# Side-chain substitutions in a minibinder against a bacterial isomerase

The target is a bacterial isomerase, possibly a single domain of it: MVIIVFAQTYIDVKMNKQELKKKIKDYINFFEALDVKRLLLLGRYYHRDARFKDPFHDVEGAQNIRDVFEKIYNQTSPKIRYVHYGLSEDGVTALLRWDYMFELKSARQVISGATELTFDKDGLIVSQIDYWDPSEVVYEKVPVLRSLVRMVKRKLRS

The starting minibinder is: SSKEKALKELKEKAKKADNFEELLQLIKELEAEGFVENADEEIKKQVKILAKLVKKFDDEVKASGSGKMSFFQQMVFFFLKKVFIDIIQLLINQ

Modelled complex:
């Protein structure tokens, strides 16, 4: 009896890798199909107390995460496409490389970035960090700002 | 020094700014204190360009009727704010 209990507990802890890969594929499929109508379904993927961070946000809570995505999706009608992903050796973290496409002033824009996801034992996201550089879009539309940033940073280094 | 303390205080205010109007007000405060007038010509030029850009986008937000920044304007604000903070640091380093 005791041996069976320990073996079952050990198997449950070790069995997360294949399930994690399935969760990542489910995440990818959901977000590639995401639009304003489907934002109600975000809660399926996030732990109640999950953290989301990107260049402009650092929020906790699944509802606050939904509020961030509602704001973005209502303004830009974006599409994301995941290029590839990798699993961390810790068995609970994934890194996903993506292209993010949206319209701005009648022109389609593309930002390349990456997302780090950390999952709990139930396959819910507990942490998401989005790594991307807004300058890829901003400098194209406001080239004077690129020049200004360069002048200031160059002088700071000297 | 008194100059360094005033600039550090302004830098902390800049970190808390949430829109173009607040940022523009802080740029004007920097200019009114005389820190820009006594800076080298490159920094003076940087401040002029920055003020012009911040004013342009403040006018854009106000003209929208909602008074809310779009997603793109939030990106621009992020960069303009960082540039302003860096310029204050240049003035501290003088």
């Amino acid at each position: 009896m005791v041996i069976i209990v320990f073996a079952q507990t050990y198997i449950d802890v070790k069995m997360n890798k294949q399930e994690l890969k399935k969760k990542i594929k489910d995440y990818i499929n959901f977000f590639e199909a995401l639009d304003v109508k489907r934002l109600l379904l975000l809660g399926r993927y996030y732990h109640r107390d999950a953290r989301f961070k990107d260049p402009f946000h650092d929020v906790e809570g699944a509802q606050n995460i939904r509020d961030v995505f509602e704001k973005i999706y209502n303004q830009t009608s974006p599409k994301i496409r995941y290029v590839h992903y990798g699993l961390s050796e810790d068995g609970v973290t994934a890194l996903l490389r993506w292209d993010y496409m949206f319209e701005l002033k009648s022109a389609r824009q593309v930002i390349s970035g990456a997302t780090e996801l950390t999952f709990d034992k139930d396959g819910l996201i507990v942490s998401q960090i989005d790594y991307w550089d807004p300058s890829e879009v901003v400098y194209e539309k406001v080239p004077v700002l690129r020049s200004l940033v360069r002048m200031v940073k160059r002088k700071l280094r000297s | 020094s008194s100059k360094e303390k005033a600039l550090k205080e302004l830098k902390e205010k800049a970190k808390k700014a949430d829109n173009f109007e607040e940022l523009l007000q802080l740029i004007k405060e920097l200019e009114a204190e005389g820190f820009v007038e006594n800076a080298d010509e490159e920094i003076k030029k940087q401040v002029k360009i920055l003020a012009k850009l911040v004013k342009k986008f403040d006018d854009e937000v106000k003209a929208s009727g909602s008074g809310k920044m779009s997603f793109f304007q939030q990106m621009v604000f992020f960069f303009l704010k960082k540039v302003f903070i860096d310029i204050i640091q240049l003035l501290i380093n003088q």

All structures and binding effects here are computed predictions, not experimental findings.

## Helices 3 and 4 at the target's C-terminal end

Judged against the starting design, the first incumbent, changing binder Val83 to Phe and Leu90 to Phe confers greatly diminished predicted binding. Both sit in helix 4. Phe83 keeps valine's contacts with target Leu148 and Val149 and adds Val152, while Phe90 retains target Lys155 but loses Leu156. The rigid rings may be too bulky here, though the candidate cannot show which costs more.

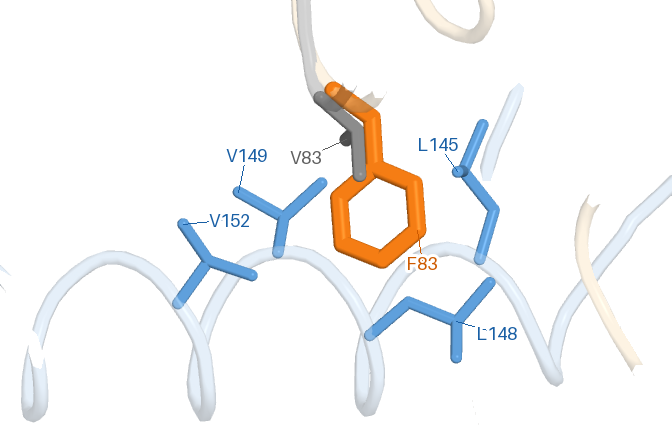
Binder Val83 to Phe beside target Leu145, Leu148, Val149 and Val152, with the old side chain gray, the new one orange and target residues blue. Only one of the repeated predictions is pictured each time, with dashes for its possible hydrogen bonds; the description keeps to bonds found in a majority of the models.

Glu42 to Pro, Leu53 to Val and Asp86 to Lys, applied to the same binder, yield a looser predicted binder. In helix 3, proline gives up a salt bridge to target Lys155, and the shorter valine leaves target Leu145, only grazing Val142 and Val144. Binder Lys86 keeps aspartate's neighbours, target Val152 and Leu156, but brings positive charge to a basic stretch. Each change is a plausible liability.

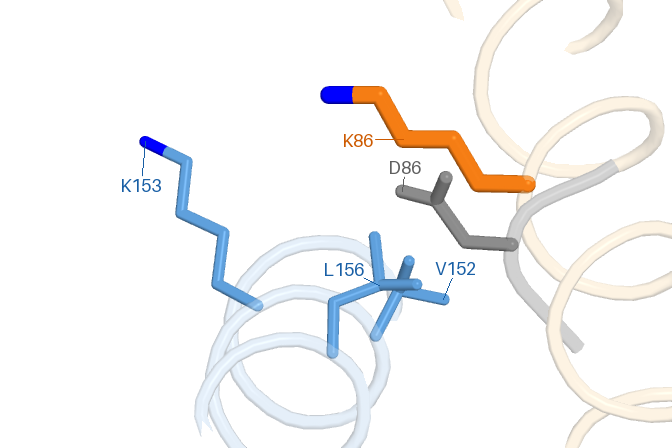
Binder Asp86 to Lys, with target Val152, Lys153 and Leu156.

## Helix 4 and the target's central residues

Binding is next evaluated for Gln74 to Met, Lys81 to Arg and Asp86 to Glu, which together are predicted to help. Binder Gln74 only brushes the target, whereas the flexible, nonpolar methionine settles against target Ile72, Gln75 and Thr76. Arg81 comes just within reach of target Phe56 and His57, and Glu86 keeps aspartate's contacts. Elsewhere, binder Asp18 gains a salt bridge to target Lys71. Methionine's packing is an appealing explanation, but it is not isolated. All three substitutions enter the incumbent.

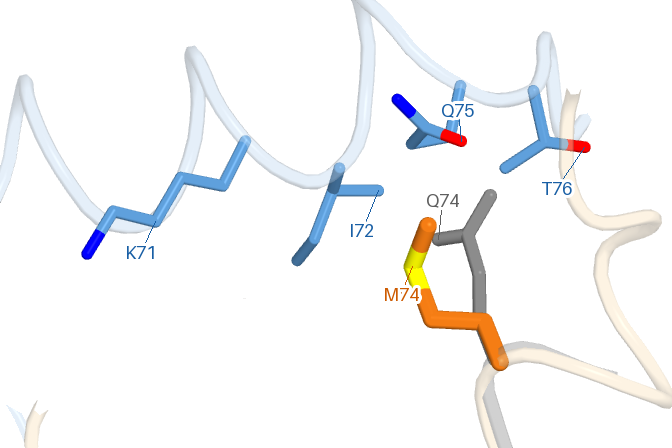
Binder Gln74 to Met, with the old binder laid onto the new pose, beside target Lys71, Ile72, Gln75 and Thr76.

Leu50 to Phe, Phe71 to Glu and Phe78 to Ile: predicted binding deteriorates sharply versus the incumbent. Binder Phe50 meets target Leu148 more fully, but helix 4 fares less well. Glu71 touches only target Tyr100, abandoning Thr76, Pro78 and Phe102, and Ile78 keeps target Phe56 but loses His57. A charge may be poorly tolerated among the uncharged residues around position 71.

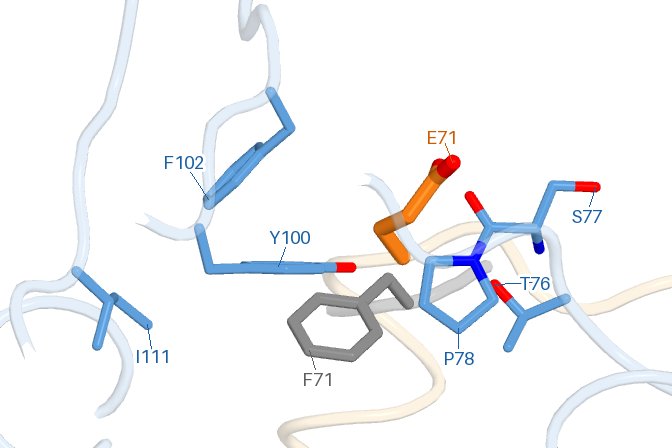
Binder Phe71 to Glu, with target Thr76, Pro78, Tyr100 and Phe102.

## The target's Leu148 to Leu156 stretch

With Val83 to Lys and Ile87 to Leu, the binder's engagement with the target likely fades, and by a wide margin. Lys83 trades target Val149 for Leu148, and Leu87 loses isoleucine's light touch on target Val152. Binder Glu42 also loses its salt bridges to target Arg154 and Lys155. A long, charged side chain probably suits the hydrophobic surface facing position 83 poorly.

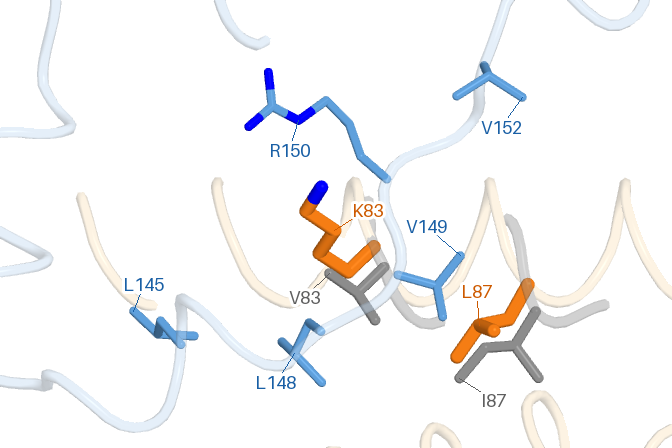
Binder Val83 to Lys and Ile87 to Leu, with target Leu145, Leu148, Val149 and Val152.

Judged against the incumbent, Gln46 to Met with Leu90 to Ile confers essentially no change in predicted binding. Met46, in helix 3, extends glutamine's contacts with target Leu148 and Met151 to Val152 and Lys155, and Ile90 also picks up target Val152. Losses at binder Glu42 and Val83 may offset these gains. The incumbent stays.

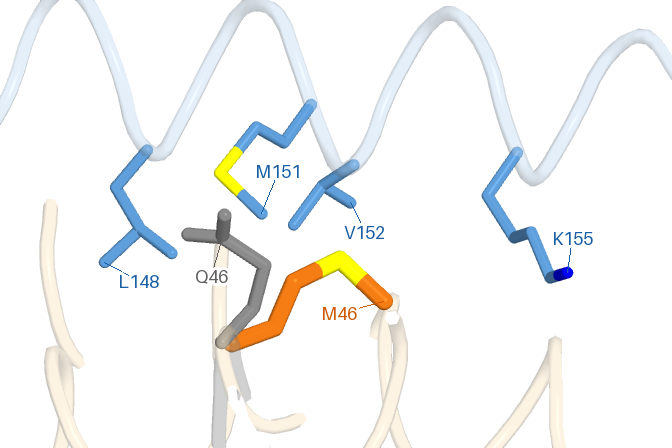
Binder Gln46 to Met, with target Leu148, Met151, Val152 and Lys155.

Asp18 to Ala and Glu42 to Gln yield a binder expected to hold the target more loosely. Both remove a negative charge. Ala18, in a loop, loses the salt bridge to target Lys71. Gln42 still lies against target Met151 and Lys155 but cannot form glutamate's salt bridges to Arg154 and Lys155. This suggests that charge pairing matters at one or both sites.

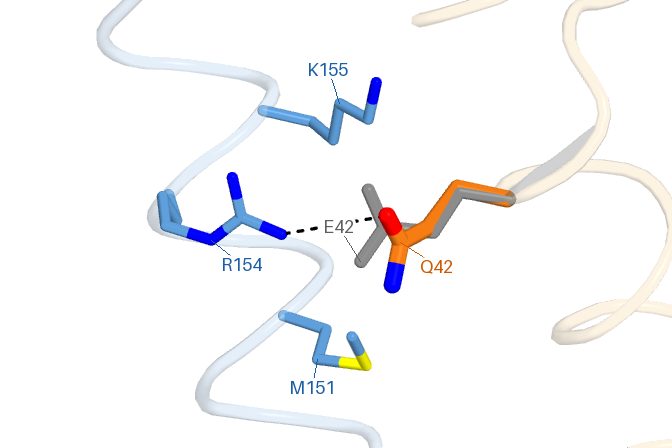
Binder Glu42 to Gln, with the old binder laid onto the new pose, beside target Met151, Arg154 and Lys155.

## The first half of helix 4 and the loop at position 18

The next candidate, Phe71 to Asn with Phe72 to Met, is predicted to help binding. Asn71 gives up target Pro78 but stays against Phe102 and hydrogen-bonds to Thr76 and Tyr100. Unlike the earlier glutamate, it offers a neutral amide that can both donate and accept hydrogen bonds. Met72 preserves phenylalanine's contacts with target Leu104, Val137, Val138 and Lys141, losing Val142. Further along, binder Arg81 now hydrogen-bonds to target His57, and binder Lys82 to the backbone of target Pro55. The pair is carried forward, with the credit undivided.

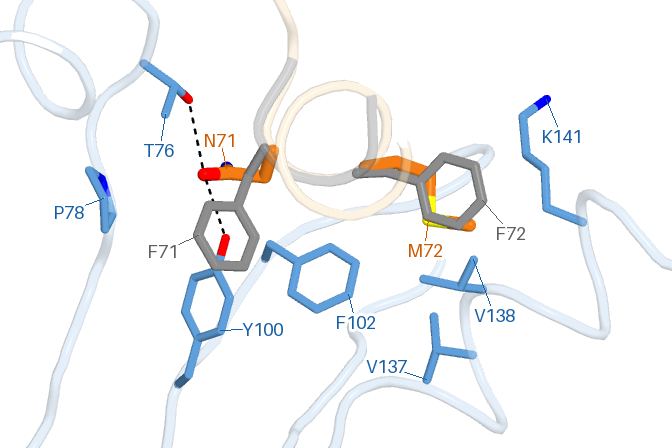
Binder Phe71 to Asn and Phe72 to Met, with target Thr76, Tyr100, Phe102, Val137, Val138 and Lys141.

Asp18 to Lys and Arg81 to Lys: computed binding falls far below the incumbent's. Lys18 replaces an attraction to target Lys71 with a like charge and loses contact. Lys81, lacking arginine's guanidinium group, drops the hydrogen bond to target His57. Binder Asn71 loses its hydrogen bonds too, so the disturbance appears to spread beyond the substituted sites.

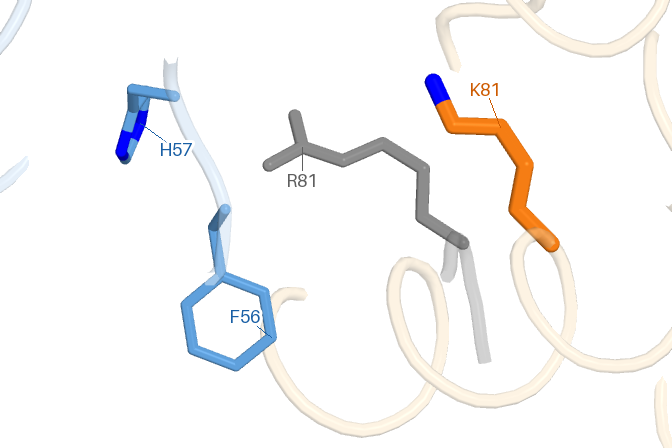
Binder Arg81 to Lys, with target Phe56 and His57.

The engagement of the candidate with Asp18 to Glu and Asn71 to Phe likely weakens. Glu18 preserves the salt bridge to target Lys71. The restored Phe71 regains target Pro78 and has a backbone hydrogen bond to Thr76, but none to Tyr100, and binder Arg81 loses its bond to target His57. Since the change at 18 is conservative, the result points toward asparagine being preferable at 71, without proving it.

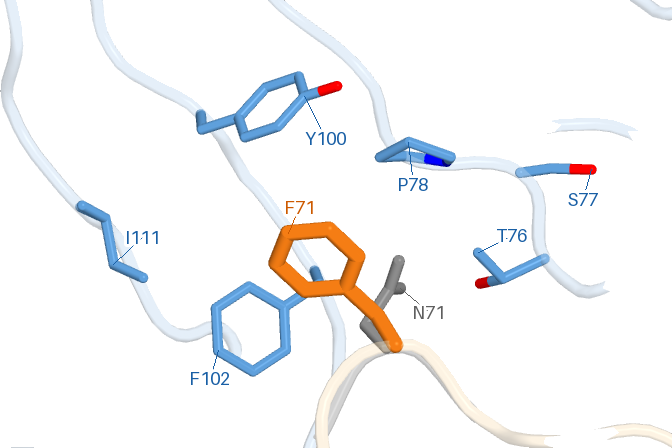
Binder Asn71 to Phe, with target Thr76, Pro78, Tyr100 and Phe102.

## Helix 3 and the middle and end of helix 4

Relative to the incumbent, Lys45 to Leu with Val83 to Thr confers improved predicted binding. Binder Lys45 has no lasting contact, and leucine only skims target Met151. Val83 lightly touches target Leu145, Val149 and Val152, whereas the similarly sized threonine rests against Leu148. These modest changes do not clearly explain the gain, although the Phe, Lys and Thr candidates together suggest that position 83 prefers a small side chain. Both substitutions join the incumbent.

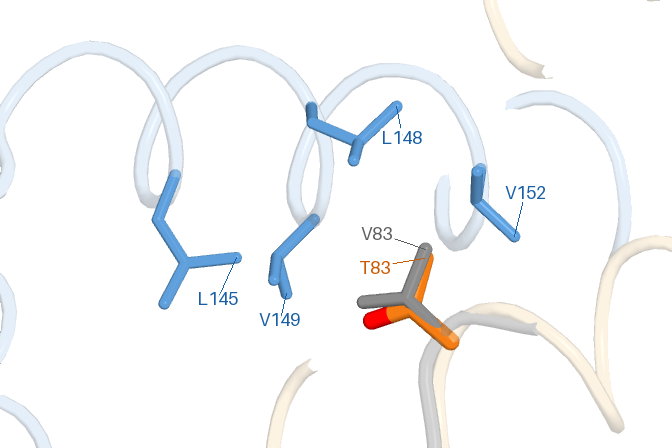
Binder Val83 to Thr, with target Leu145, Leu148, Val149 and Val152.

Asp40 to Phe and Phe78 to Ser yield a much looser binder in the prediction. Phe40, in a loop, forfeits aspartate's salt bridge to target Lys155 and finds no new partner, while binder Glu42 and Ile43 also lose that lysine. Binder Phe78 spans target Phe56, His57 and Ile72, but the small serine reaches only Phe56. Two separate anchors thus appear to weaken at once.

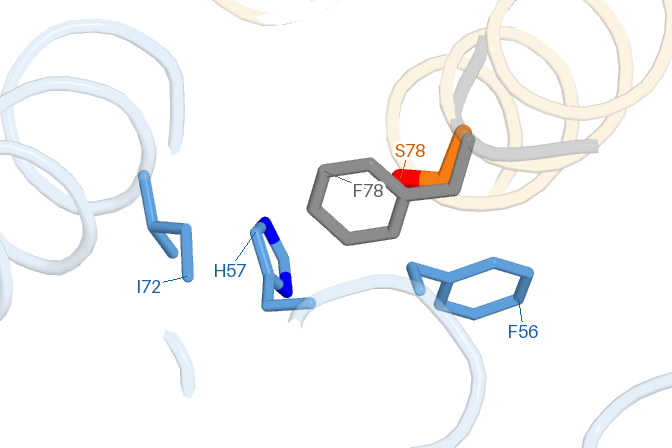
Binder Phe78 to Ser, with target Phe56, His57 and Ile72.

Binding is then evaluated for Glu42 to Asp and Ile87 to Trp, which are predicted to hurt. The shorter Asp42 keeps the salt bridge to target Lys155 but no longer nestles against it. Trp87 spreads from target Val152 to Met151 and Lys155, while binder Ile43, Gln46 and Leu50 each lose contact with part of that same region. The large indole may be crowding helix 3 away.

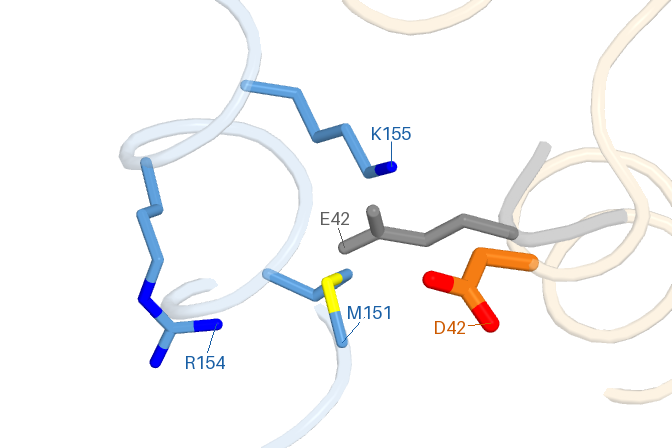
Binder Glu42 to Asp, with target Met151, Arg154 and Lys155.

Phe78 to His and Glu86 to Tyr: modelled binding deteriorates steeply. Binder His78, though aromatic, is smaller and more polar than phenylalanine and keeps only target Phe56. Tyr86 adds target Val152 and Lys153 to the existing Leu156 contact, but removes a negative charge from this basic region. Ile, Ser and His at 78 all lose target His57 and all appear in much poorer candidates, which argues for phenylalanine, although none is tested alone.

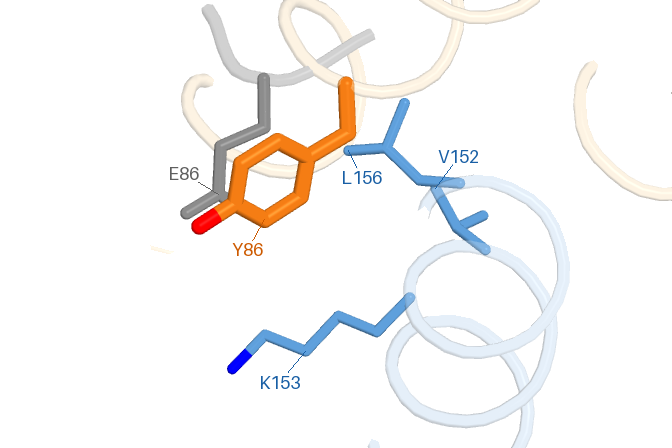
Binder Glu86 to Tyr, with target Val152, Lys153 and Leu156.

With Leu53 to Tyr and Leu90 to Arg, engagement with the target likely fades. Tyr53 keeps target Val144 and gains Val142 but, like the earlier valine, loses Leu145. Arg90 adds target Val152 yet places its positive charge close to Lys155, and binder Asp40 loses its salt bridge to that lysine. Repulsion is a plausible contributor.

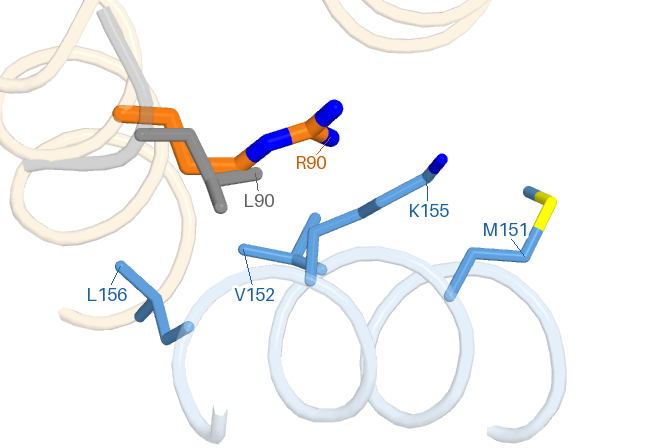
Binder Leu90 to Arg, with target Met151, Val152, Lys155 and Leu156.

Judged against the incumbent, Ile49 to Met with Gln89 to Tyr leaves predicted binding about the same. Met49 keeps target Leu148 and adds Met151, while Tyr89 meets target Leu156 just as glutamine does. Both binder positions seem tolerant of these changes, but neither substitution is kept.

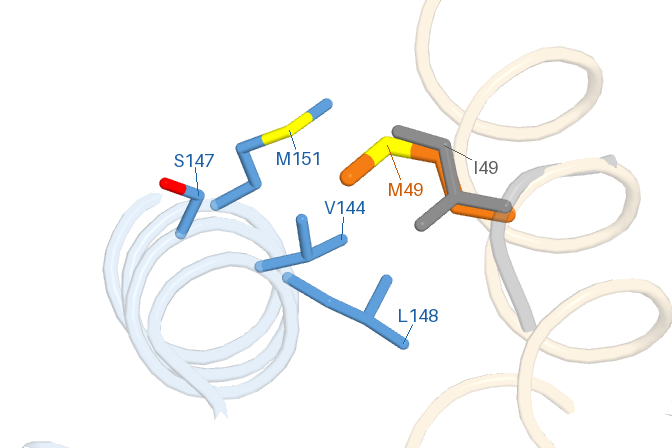
Binder Ile49 to Met, with target Val144, Ser147, Leu148 and Met151.

## The interface as a whole

The best design carries Lys45 to Leu, Phe71 to Asn, Phe72 to Met, Gln74 to Met, Lys81 to Arg, Val83 to Thr and Asp86 to Glu. It is predicted to bind far better than the start, with a confidently modelled interface.

Its sequence is: SSKEKALKELKEKAKKADNFEELLQLIKELEAEGFVENADEEIKLQVKILAKLVKKFDDEVKASGSGKMSNMQMMVFFFLRKTFIEIIQLLINQ

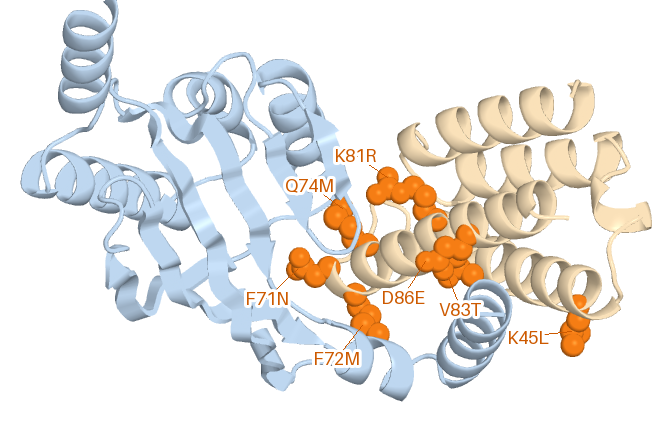
The whole final complex, with the target pale blue, the binder pale orange and side chains that differ from the start as orange spheres.

Because substitutions come in groups, preferences at single positions remain inferences. The predictions favor a largely hydrophobic helix 4: binder Met72 against target Leu104 and Val138, Met74 against target Ile72, and Phe78 against target Phe56 and His57. Binder Met75 and Phe79, never varied, add broad contact around target Pro134. Among these sit hydrogen-bonding side chains, binder Asn71 for target Thr76 and Tyr100, and binder Arg81 for target His57.

Along the target's C-terminal end, the predictions favor a small, uncharged residue at binder position 83 and medium-sized aliphatic ones at 53, 87 and 90. Acids at binder positions 40 and 42 pair with target Lys155, and another at 18 pairs with target Lys71. The predictions disfavor removing those acids, replacing Phe78 with a smaller residue, placing glutamate at 71, adding positive charge at 18, 83, 86 or 90, and fitting bulky rings at 83 or 87, even when those rings touch more of the target.